Point mutations in a nanobody directed at an ABM domain-containing protein from Chloroflexota

A tryptophan on a helix of the target was the most distinctive feature of the site studied here, a broad aromatic face that all three binding loops of the nanobody could approach. The target was an ABM domain-containing protein from Chloroflexota, and the sequence used may be one domain of it. Everything reported below, structures and changes in binding alike, was computed; nothing was measured.

Target sequence: MGIRLVVSMQALPGKREVFIEESRQNAARVQNEKGCIEFKYLQDIEDPDNFILLENWADQESLELHWEGLRSRPPRSEEIRIMHGMERYEYTEGN
Starting nanobody (VHH) sequence: DVQLVESGGGLVHPGGSLRLSCAASGRGVFFTSMGWFRQAPGKDREFVAAIDNVLRKTYYADSVQGRFTISRDNDKNSVYLQMNSLKPEDTAVYYCAAAYYAGDVTDAKGYKYWGRGTQVTVSS

Structure prediction before any mutation:
């Protein structure tokens, strides 16, 4: 059973370019984690400070390993962006 | 627009029990952290209990360990705090809190969404 996360974020005023660069680096690292199928940042064409992160994990175990890694690291600065939404979907392959 | 609404507070004698409920409203929300904090008059807000919804783990302040139990609804819209063996020092306003990512689930700074609070009074 796969897991899709849809994460909504807003770059803070003046921080868009820093957010983009850090997000590129983050996606490059996370893409190599066990069970990571997709980890992609998308920018809103009508609000360039608004972003969606699409995550796709092969299973709950892989997501938990990723999450434990997040908790063992310093959190990303609240001075760069805020999260304002998250959705979780479970799916089976074949679509 | 996320709203958290607490209920279940009240007046109870020492040794009694109460069950607090917190309902989250809003579209398409998955909070990775939900929890309870409390504030007594003249004191700082303190951590009580939390759930990490990704790791499926619960956390408790030492002062409530073994007496309080946090739980959640399967649909992830509600969280509950069963409070047993209540003591006068448990008297406080209890706040439900939620976050898309809290970091340290015991730190109030990580929670973006807060309820208005419900009063719990433990008195002879």
């Amino acid at each position: 059973m796969g897991i899709r996360l849809v994460v909504s974020m807003q770059a803070l005023p003046g921080k868009r370019e820093v957010f983009i660069e850090e997000s590129r680096q983050n996606a490059a690292r996370v893409q190599n984690e066990k069970g990571c199928i997709e980890f992609k940042y998308l920018q809103d064409i009508e609000d360039p400070d608004n972003f969606i992160l699409l995550e796709n994990w092969a299973d709950q175990e892989s997501l938990e390993l990723h999450w434990e890694g997040l908790r063992s690291r310093p959190p990303r600065s609240e001075e760069i962006r805020i999260m304002h939404g998250m959705e979780r979907y479970e799916y089976t392959e074949g679509n | 627009d996320v709203q958290l609404v607490e209920s279940g507070g009240g007046l109870v004698h020492p040794g009694g029990s109460l069950r607090l409920s917190c309902a989250a409203s809003g579209r398409g929300v998955f909070f990775t952290s939900m929890g309870w904090f409390r504030q007594a008059p003249g004191k700082d807000r303190e951590f009580v209990a939390a759930i990490d919804n990704v790791l499926r783990k619960t956390y408790y302040a030492d002062s409530v360990q073994g007496r309080f139990t946090i739980s959640r609804d399967n649909d992830k819209n509600s969280v509950y705090l069963q409070m047993n063996s209540l003591k006068p020092e448990d008297t406080a306003v209890y706040y439900c809190a939620a976050a898309y990512y809290a970091g340290d689930v015991t730190d109030a700074k990580g929670y973006k969404y807060w309820g208005r609070g419900t009063q719990v009074t433990v008195s002879s």

Residues were numbered sequentially along each chain, not by an antibody scheme. The tryptophan was target Trp67. Its helix also presented Gln60, Leu63, Glu64, Glu68, Leu70 and Arg71, and a neighboring strand region ran from Met83 to Arg88. In the starting model, binder CDR1 lay over the strand through Phe30 and reached Trp67 through Thr32. CDR2 covered the helix: Asp52 paired with Arg71 and hydrogen-bonded to Trp67, while Val54 and Leu55 supplied nonpolar contact. In CDR3, Tyr100 covered Met83 to Met86, Tyr101 lay against Trp67 and Met83, and Gly103 gave a backbone hydrogen bond to Arg71. Each mutant below was compared with the parent, meaning the best design up to that point.

The mutation F30D was made in CDR1 of the starting design. Phe30 shared a backbone-to-backbone hydrogen bond with target Met86 and rested its ring against Met86, Glu87 and Arg88. The F30D mutant, set against the parent, was predicted to be a far weaker binder of the target, and the parent was retained. The modelling gave no reliable placement for Asp30, so no new contacts can be described. Loss of the large aromatic surface probably contributed.

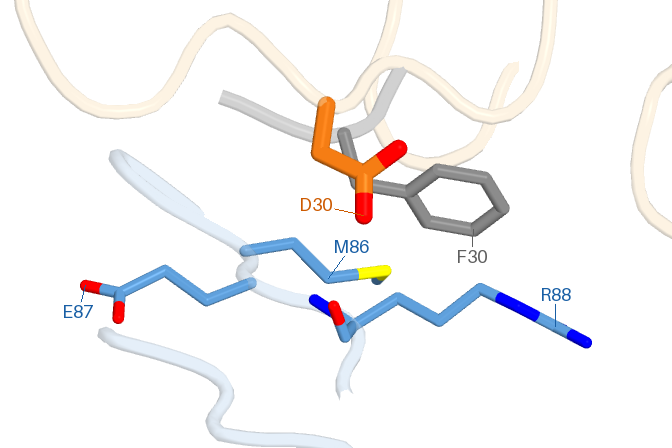
F30D in close-up, with the mutant laid onto the earlier design's pose, the old side chain gray, the new one orange, and target residues Met86, Glu87 and Arg88 blue. Each close-up shows one of several predicted models, with close polar atoms joined by dashes; a bond that most other predictions lack is treated as absent in the text.

In CDR3, the mutation Y101S replaced a tyrosine that lay against target Trp67 and Met83. There was reason to expect that Y101S would make binding neither stronger nor weaker, and the parent was kept. Ser101 made only slight contact with Trp67 and Arg71, but the adjacent binder residue Ala102 now rested on Trp67. That new contact may have offset the lost aromatic surface.

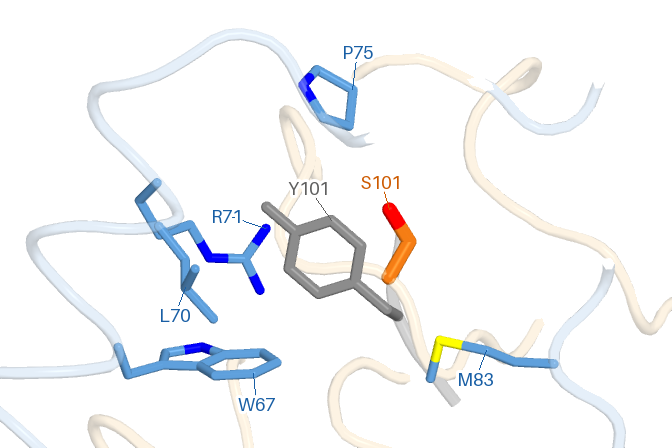
Y101S in close-up, with target residues Met83, Trp67, Leu70, Arg71 and Pro75.

The mutation V29N fell in CDR1, next to Phe30. Val29 had only a marginal contact with target Met86. V29N vs. the parent: predicted stronger, and the mutant became the new parent. Asn29 touched Met86 as lightly as valine had. The visible change was in CDR3, where the Tyr101 side chain gained a hydrogen bond to the backbone of target Leu70. This bond may have helped, although the contacts do not show how position 29 brought it about.

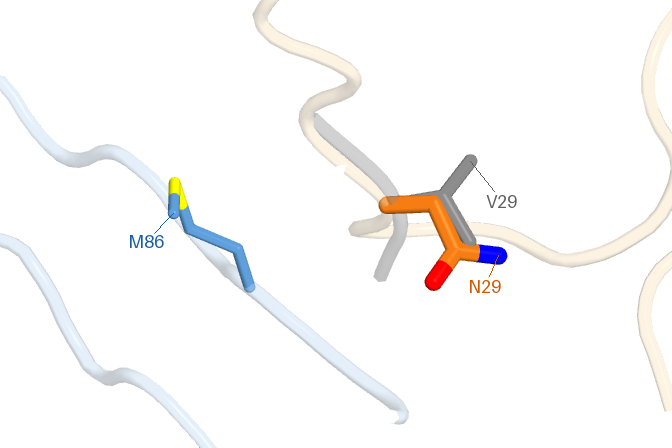
V29N in close-up, with target residue Met86.

The mutation G103N was made in CDR3 of the V29N parent. Gly103 had offered a backbone hydrogen bond to target Arg71 and had no side chain to contribute. G103N vs. the parent, in predicted binding: a tie, so glycine stayed. Asn103 lay against target Pro75 instead, and the backbone hydrogen bond to Arg71 now came from Ala102. One backbone bond had in effect replaced another, which is consistent with an even result.

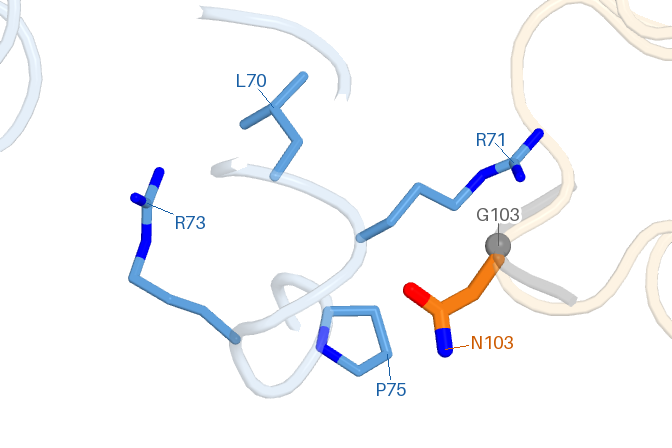
G103N in close-up, with target residues Leu70, Arg71, Arg73 and Pro75.

T32S, in CDR1, removed a single methyl group. Thr32 had touched both target Trp67 and target Met86. Substitution T32S, standing against the parent: predicted to outperform it, and serine was carried forward. Ser32 kept its contact with Trp67 but no longer reached Met86. The listed contacts therefore shrank while the predicted binding improved, and they do not explain the gain.

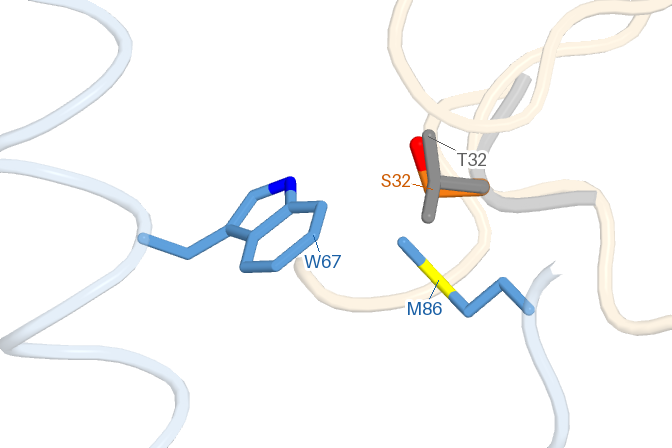
T32S in close-up, with target residues Trp67 and Met86.

The mutation V105L lengthened a nonpolar side chain in CDR3. Val105 had only grazed target Arg71. The V105L mutant, set against the parent, was predicted to be a stronger binder of the target, and it became the new parent, now carrying V29N/T32S/V105L. Leu105 made fuller contact with Arg71, Tyr101 also came to rest against that residue, and Ala102 added a backbone hydrogen bond to it. The larger leucine probably covered the nonpolar part of the arginine side chain better.

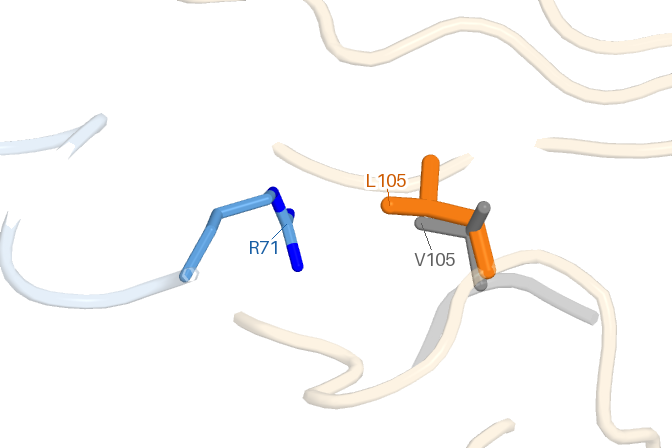
V105L in close-up, with target residue Arg71.

G103L returned to the CDR3 glycine whose backbone hydrogen-bonded to target Arg71, this time introducing a bulky nonpolar side chain. There was reason to expect that G103L would make binding to the target weaker, and Gly103 was retained. Leu103 preserved the backbone bond and added contacts with Arg71 and Pro75, but binder Asp52 lost its hydrogen bond to Trp67. Leucine's bulk may have disturbed the surrounding fit, at a cost greater than its extra contact was worth.

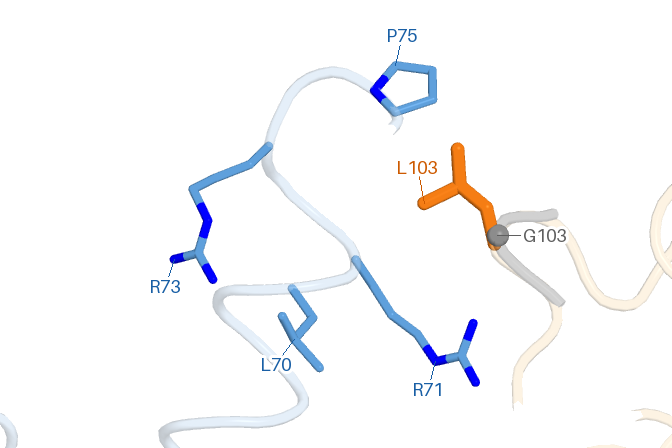
G103L in close-up, with target residues Leu70, Arg71, Arg73 and Pro75.

The mutation G28K placed a long, positively charged side chain near the start of CDR1. Gly28 had made only faint contact with target Met86 and Glu87. G28K vs. the parent: predicted equivalent, and the parent stood. Lys28 lay against the acidic Glu87, and the side chain of binder Lys112, later in CDR3, gained a hydrogen bond to the backbone of Met83. Against this, Asp52 lost its hydrogen bond to Trp67, and binder Arg56 no longer sat near the like-charged Arg88. The gains and losses may have roughly cancelled.

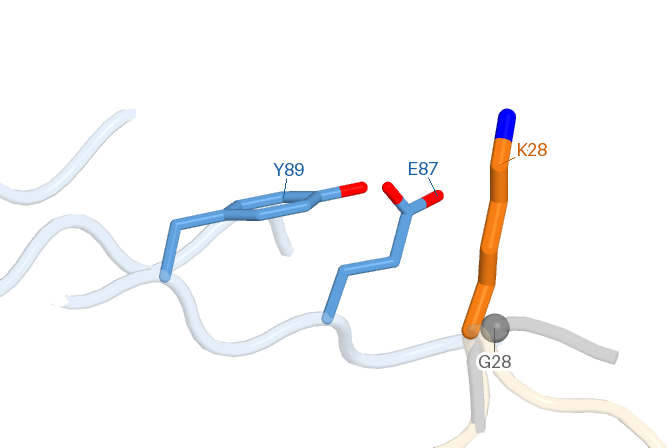
G28K in close-up, with target residues Glu87 and Tyr89.

A102K exchanged a small CDR3 residue for a charged one. Ala102 supplied a backbone hydrogen bond to target Arg71. A102K vs. the parent, in predicted binding: a large advantage to the parent, which was kept. Lys102 retained the backbone bond, and Lys112 gained one from its side chain to the backbone of Met83. However, Tyr101 and Leu105 both came away from Arg71, and Asp52 lost its hydrogen bond to Trp67. Repulsion between the new lysine and the positively charged Arg71 is a likely contributor.

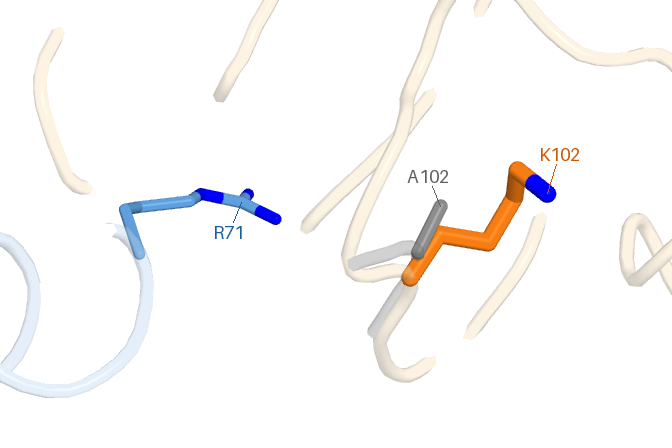
A102K in close-up, with target residue Arg71.

V54M enlarged a nonpolar CDR2 side chain. Val54 lay against target Leu63 and Trp67 and hydrogen-bonded to Gln60 through its backbone. Substitution V54M, standing against the parent: predicted to underperform it, so valine remained. Met54 kept all of these contacts and added one with target Leu5. The contacts alone do not account for the loss; greater contact did not bring better predicted binding.

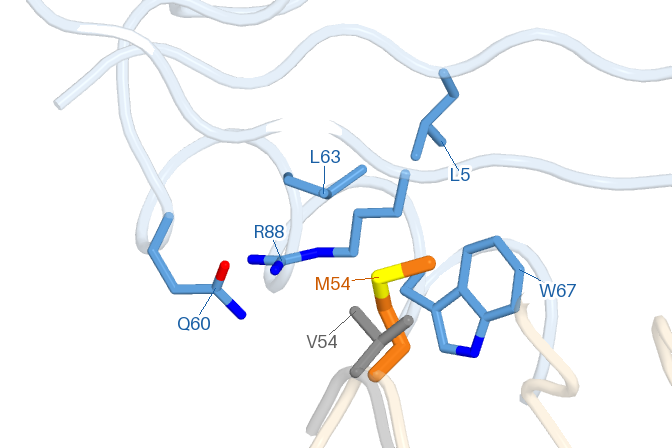
V54M in close-up, with target residues Leu5, Gln60, Leu63, Trp67 and Arg88.

The mutation F30R put a positive charge at the CDR1 position where Phe30 covered target Met86, Glu87 and Arg88 and shared a backbone-to-backbone hydrogen bond with Met86. The F30R mutant, set against the parent, was predicted to be a far weaker binder of the target, and phenylalanine stayed. Arg30 kept the backbone bond, but its side chain lay against Gly85, and the whole pose shifted. Val54 moved its backbone bond from Gln60 to Arg88 and touched Met86, Leu55 took up a backbone bond to Gln60 but left Glu68, and Ser32 lost Trp67. As with aspartate at this position, loss of the aromatic ring is the simplest explanation.

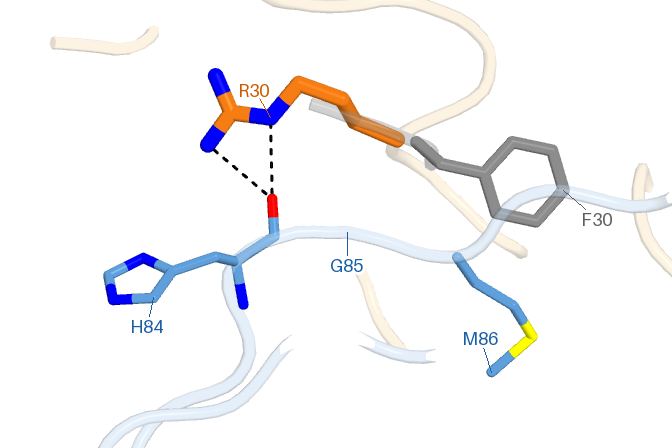
F30R in close-up, with the old binder laid onto the new pose and target residues His84, Gly85 and Met86.

Y59L was made in CDR2, at a residue with no steady contact with the target. There was reason to expect that Y59L would make binding neither stronger nor weaker, and Tyr59 was kept. Leu59 made no steady contact either, which fits the absence of a predicted effect.

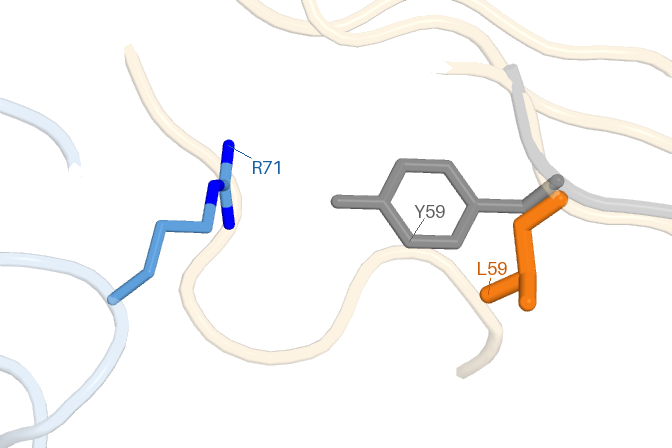
Y59L in close-up, with target residue Arg71.

L105R replaced the CDR3 leucine that rested against target Arg71. L105R vs. the parent: predicted weaker, and Leu105 was retained. Arg105 formed a salt bridge with target Glu68 but also sat close to the like-charged Arg71. The pose shifted, and Phe30 gave up its backbone bond to Met86 and its contacts with Glu87 and Arg88, bonding instead to the backbone of Met83 and touching Met83 and Gly85. Repulsion from Arg71 probably offset some of the benefit of the salt bridge.

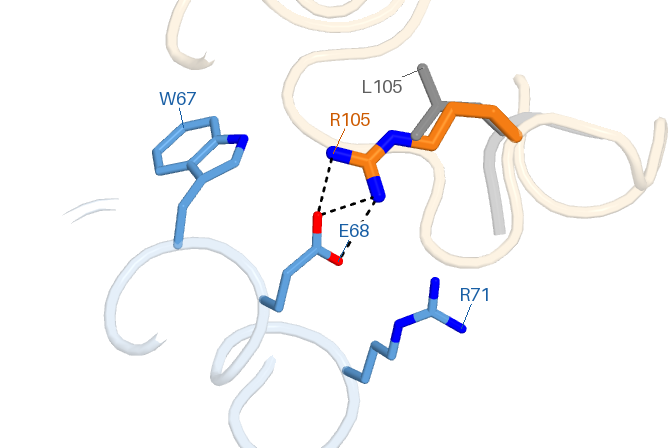
L105R in close-up, with the old binder laid onto the new pose and target residues Trp67, Glu68 and Arg71.

The mutation L55S shortened a CDR2 side chain that covered target Glu64, Trp67 and Glu68. L55S vs. the parent, in predicted binding: advantage to the parent, which was kept. Ser55 had only slight contact with Glu64. Tyr101 gained contact with Met83, and Arg56 moved away from Arg88, but neither change made up the difference. Serine is probably too small and polar to replace leucine's nonpolar cover on the helix.

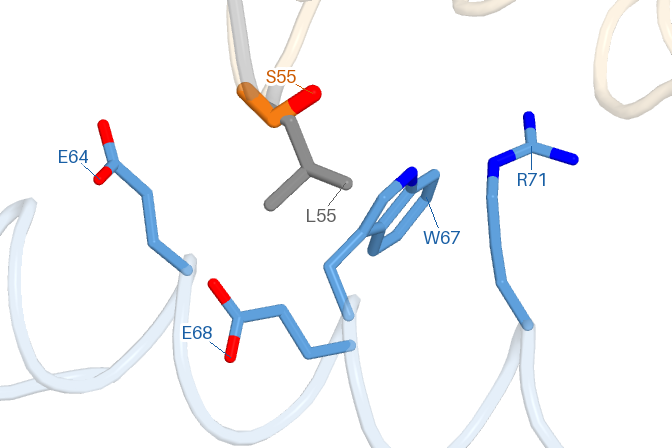
L55S in close-up, with target residues Glu64, Trp67, Glu68 and Arg71.

L55H tested a larger, polar ring at the same CDR2 position, again in place of the leucine over Glu64, Trp67 and Glu68. Substitution L55H, standing against the parent: predicted to underperform it by a wide margin, so Leu55 stayed. His55 touched the same three residues and added a side-chain hydrogen bond to the backbone of Glu64. Elsewhere, Asp52 lost its bond to Trp67, Ala102 its backbone bond to Arg71, and Leu105 its contact with Arg71. Histidine's polarity may suit this spot poorly even when its size allows contact.

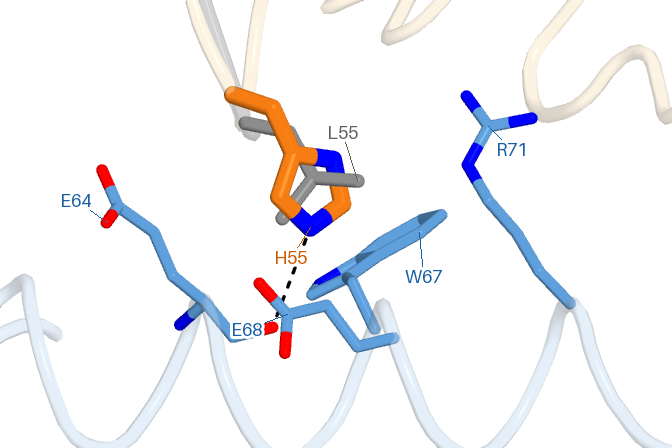
L55H in close-up, with target residues Glu64, Trp67, Glu68 and Arg71.

N29Q lengthened the CDR1 asparagine, which had only a light contact with target Met86. The N29Q mutant, set against the parent, was predicted to be an equivalent binder of the target, and asparagine was kept. Gln29 brushed His84, Gly85, Met86 and Glu87, and the Lys112 side chain gained a hydrogen bond to the backbone of Met83. The two amides are chemically alike, which may explain the even result.

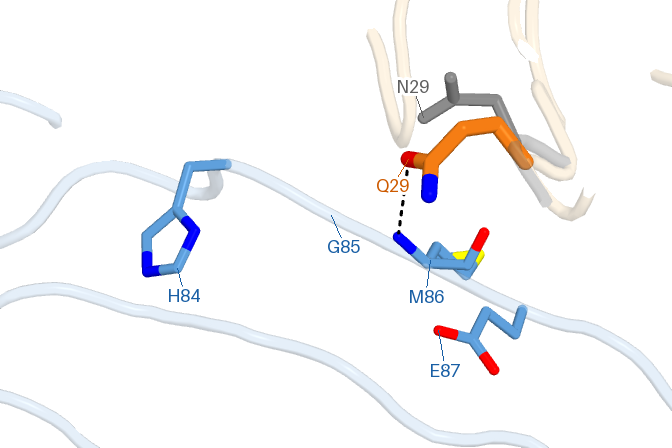
N29Q in close-up, with target residues His84, Gly85, Met86 and Glu87.

D52H altered the CDR2 aspartate that formed a salt bridge with target Arg71 and a hydrogen bond to Trp67. There was reason to expect that D52H would make binding to the target much weaker, and Asp52 was retained. His52 lay against Trp67, but both polar links were gone and the pose shifted. Phe30 lost its backbone bond to Met86 and its contacts with Glu87 and Arg88, touching Met83 and Gly85 instead, while Val54 reached Met86. Loss of the negative charge opposite Arg71 is the likeliest cause.

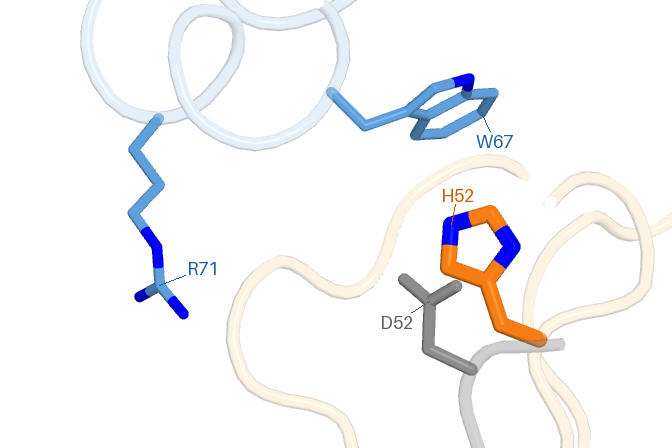
D52H in close-up, with target residues Trp67 and Arg71.

The overall best design was therefore the parent carrying V29N/T32S/V105L, predicted to bind far better than the starting nanobody. Its modelled interface was confident, and it included a hydrogen bond from binder Ser33 to target Arg71.

Final nanobody sequence: DVQLVESGGGLVHPGGSLRLSCAASGRGNFFSSMGWFRQAPGKDREFVAAIDNVLRKTYYADSVQGRFTISRDNDKNSVYLQMNSLKPEDTAVYYCAAAYYAGDLTDAKGYKYWGRGTQVTVSS

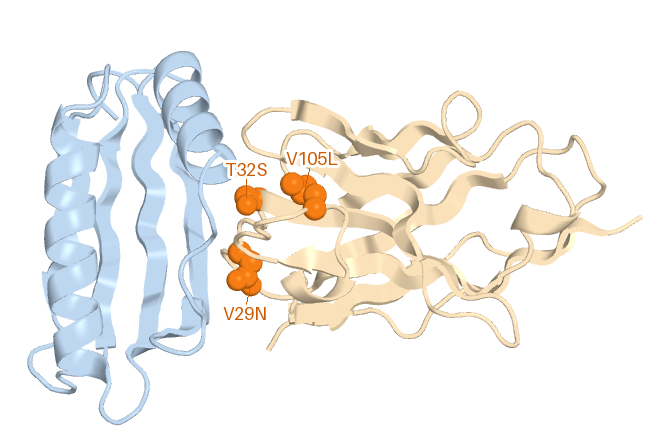
The whole final complex, with the target pale blue, the binder pale orange, and the side chains that differ from the start shown as orange spheres.

Taken together, the predictions favor a binder that covers the Trp67 helix and the Met83 to Arg88 strand region at once. At position 30 they favor a large aromatic side chain, since both charged replacements were much weaker. At 52 they favor a negative charge facing Arg71; histidine, the only alternative tried, gave up that pairing. Position 55 calls for a nonpolar side chain over Glu64, Trp67 and Glu68, and leucine served better than serine or histidine. At 54, compact valine was preferred to methionine.

Around Arg71, the predictions favor leucine at 105 over valine or arginine, and a small residue rather than lysine at 102. Position 103 tolerated asparagine but not leucine. New positive charge close to Arg71 is best avoided, even where, as at 105, it can also reach an acidic neighbor. Asparagine at 29 and serine at 32 were each favored when introduced, for reasons the contacts leave largely open, and glutamine did as well as asparagine at 29. Serine matched tyrosine at 101, but only in the starting background, so that result may not hold in the final design. Lastly, added contact was a poor guide by itself: V54M, G103L and L55H all kept or gained contacts at the mutated residue and were still predicted to bind less well.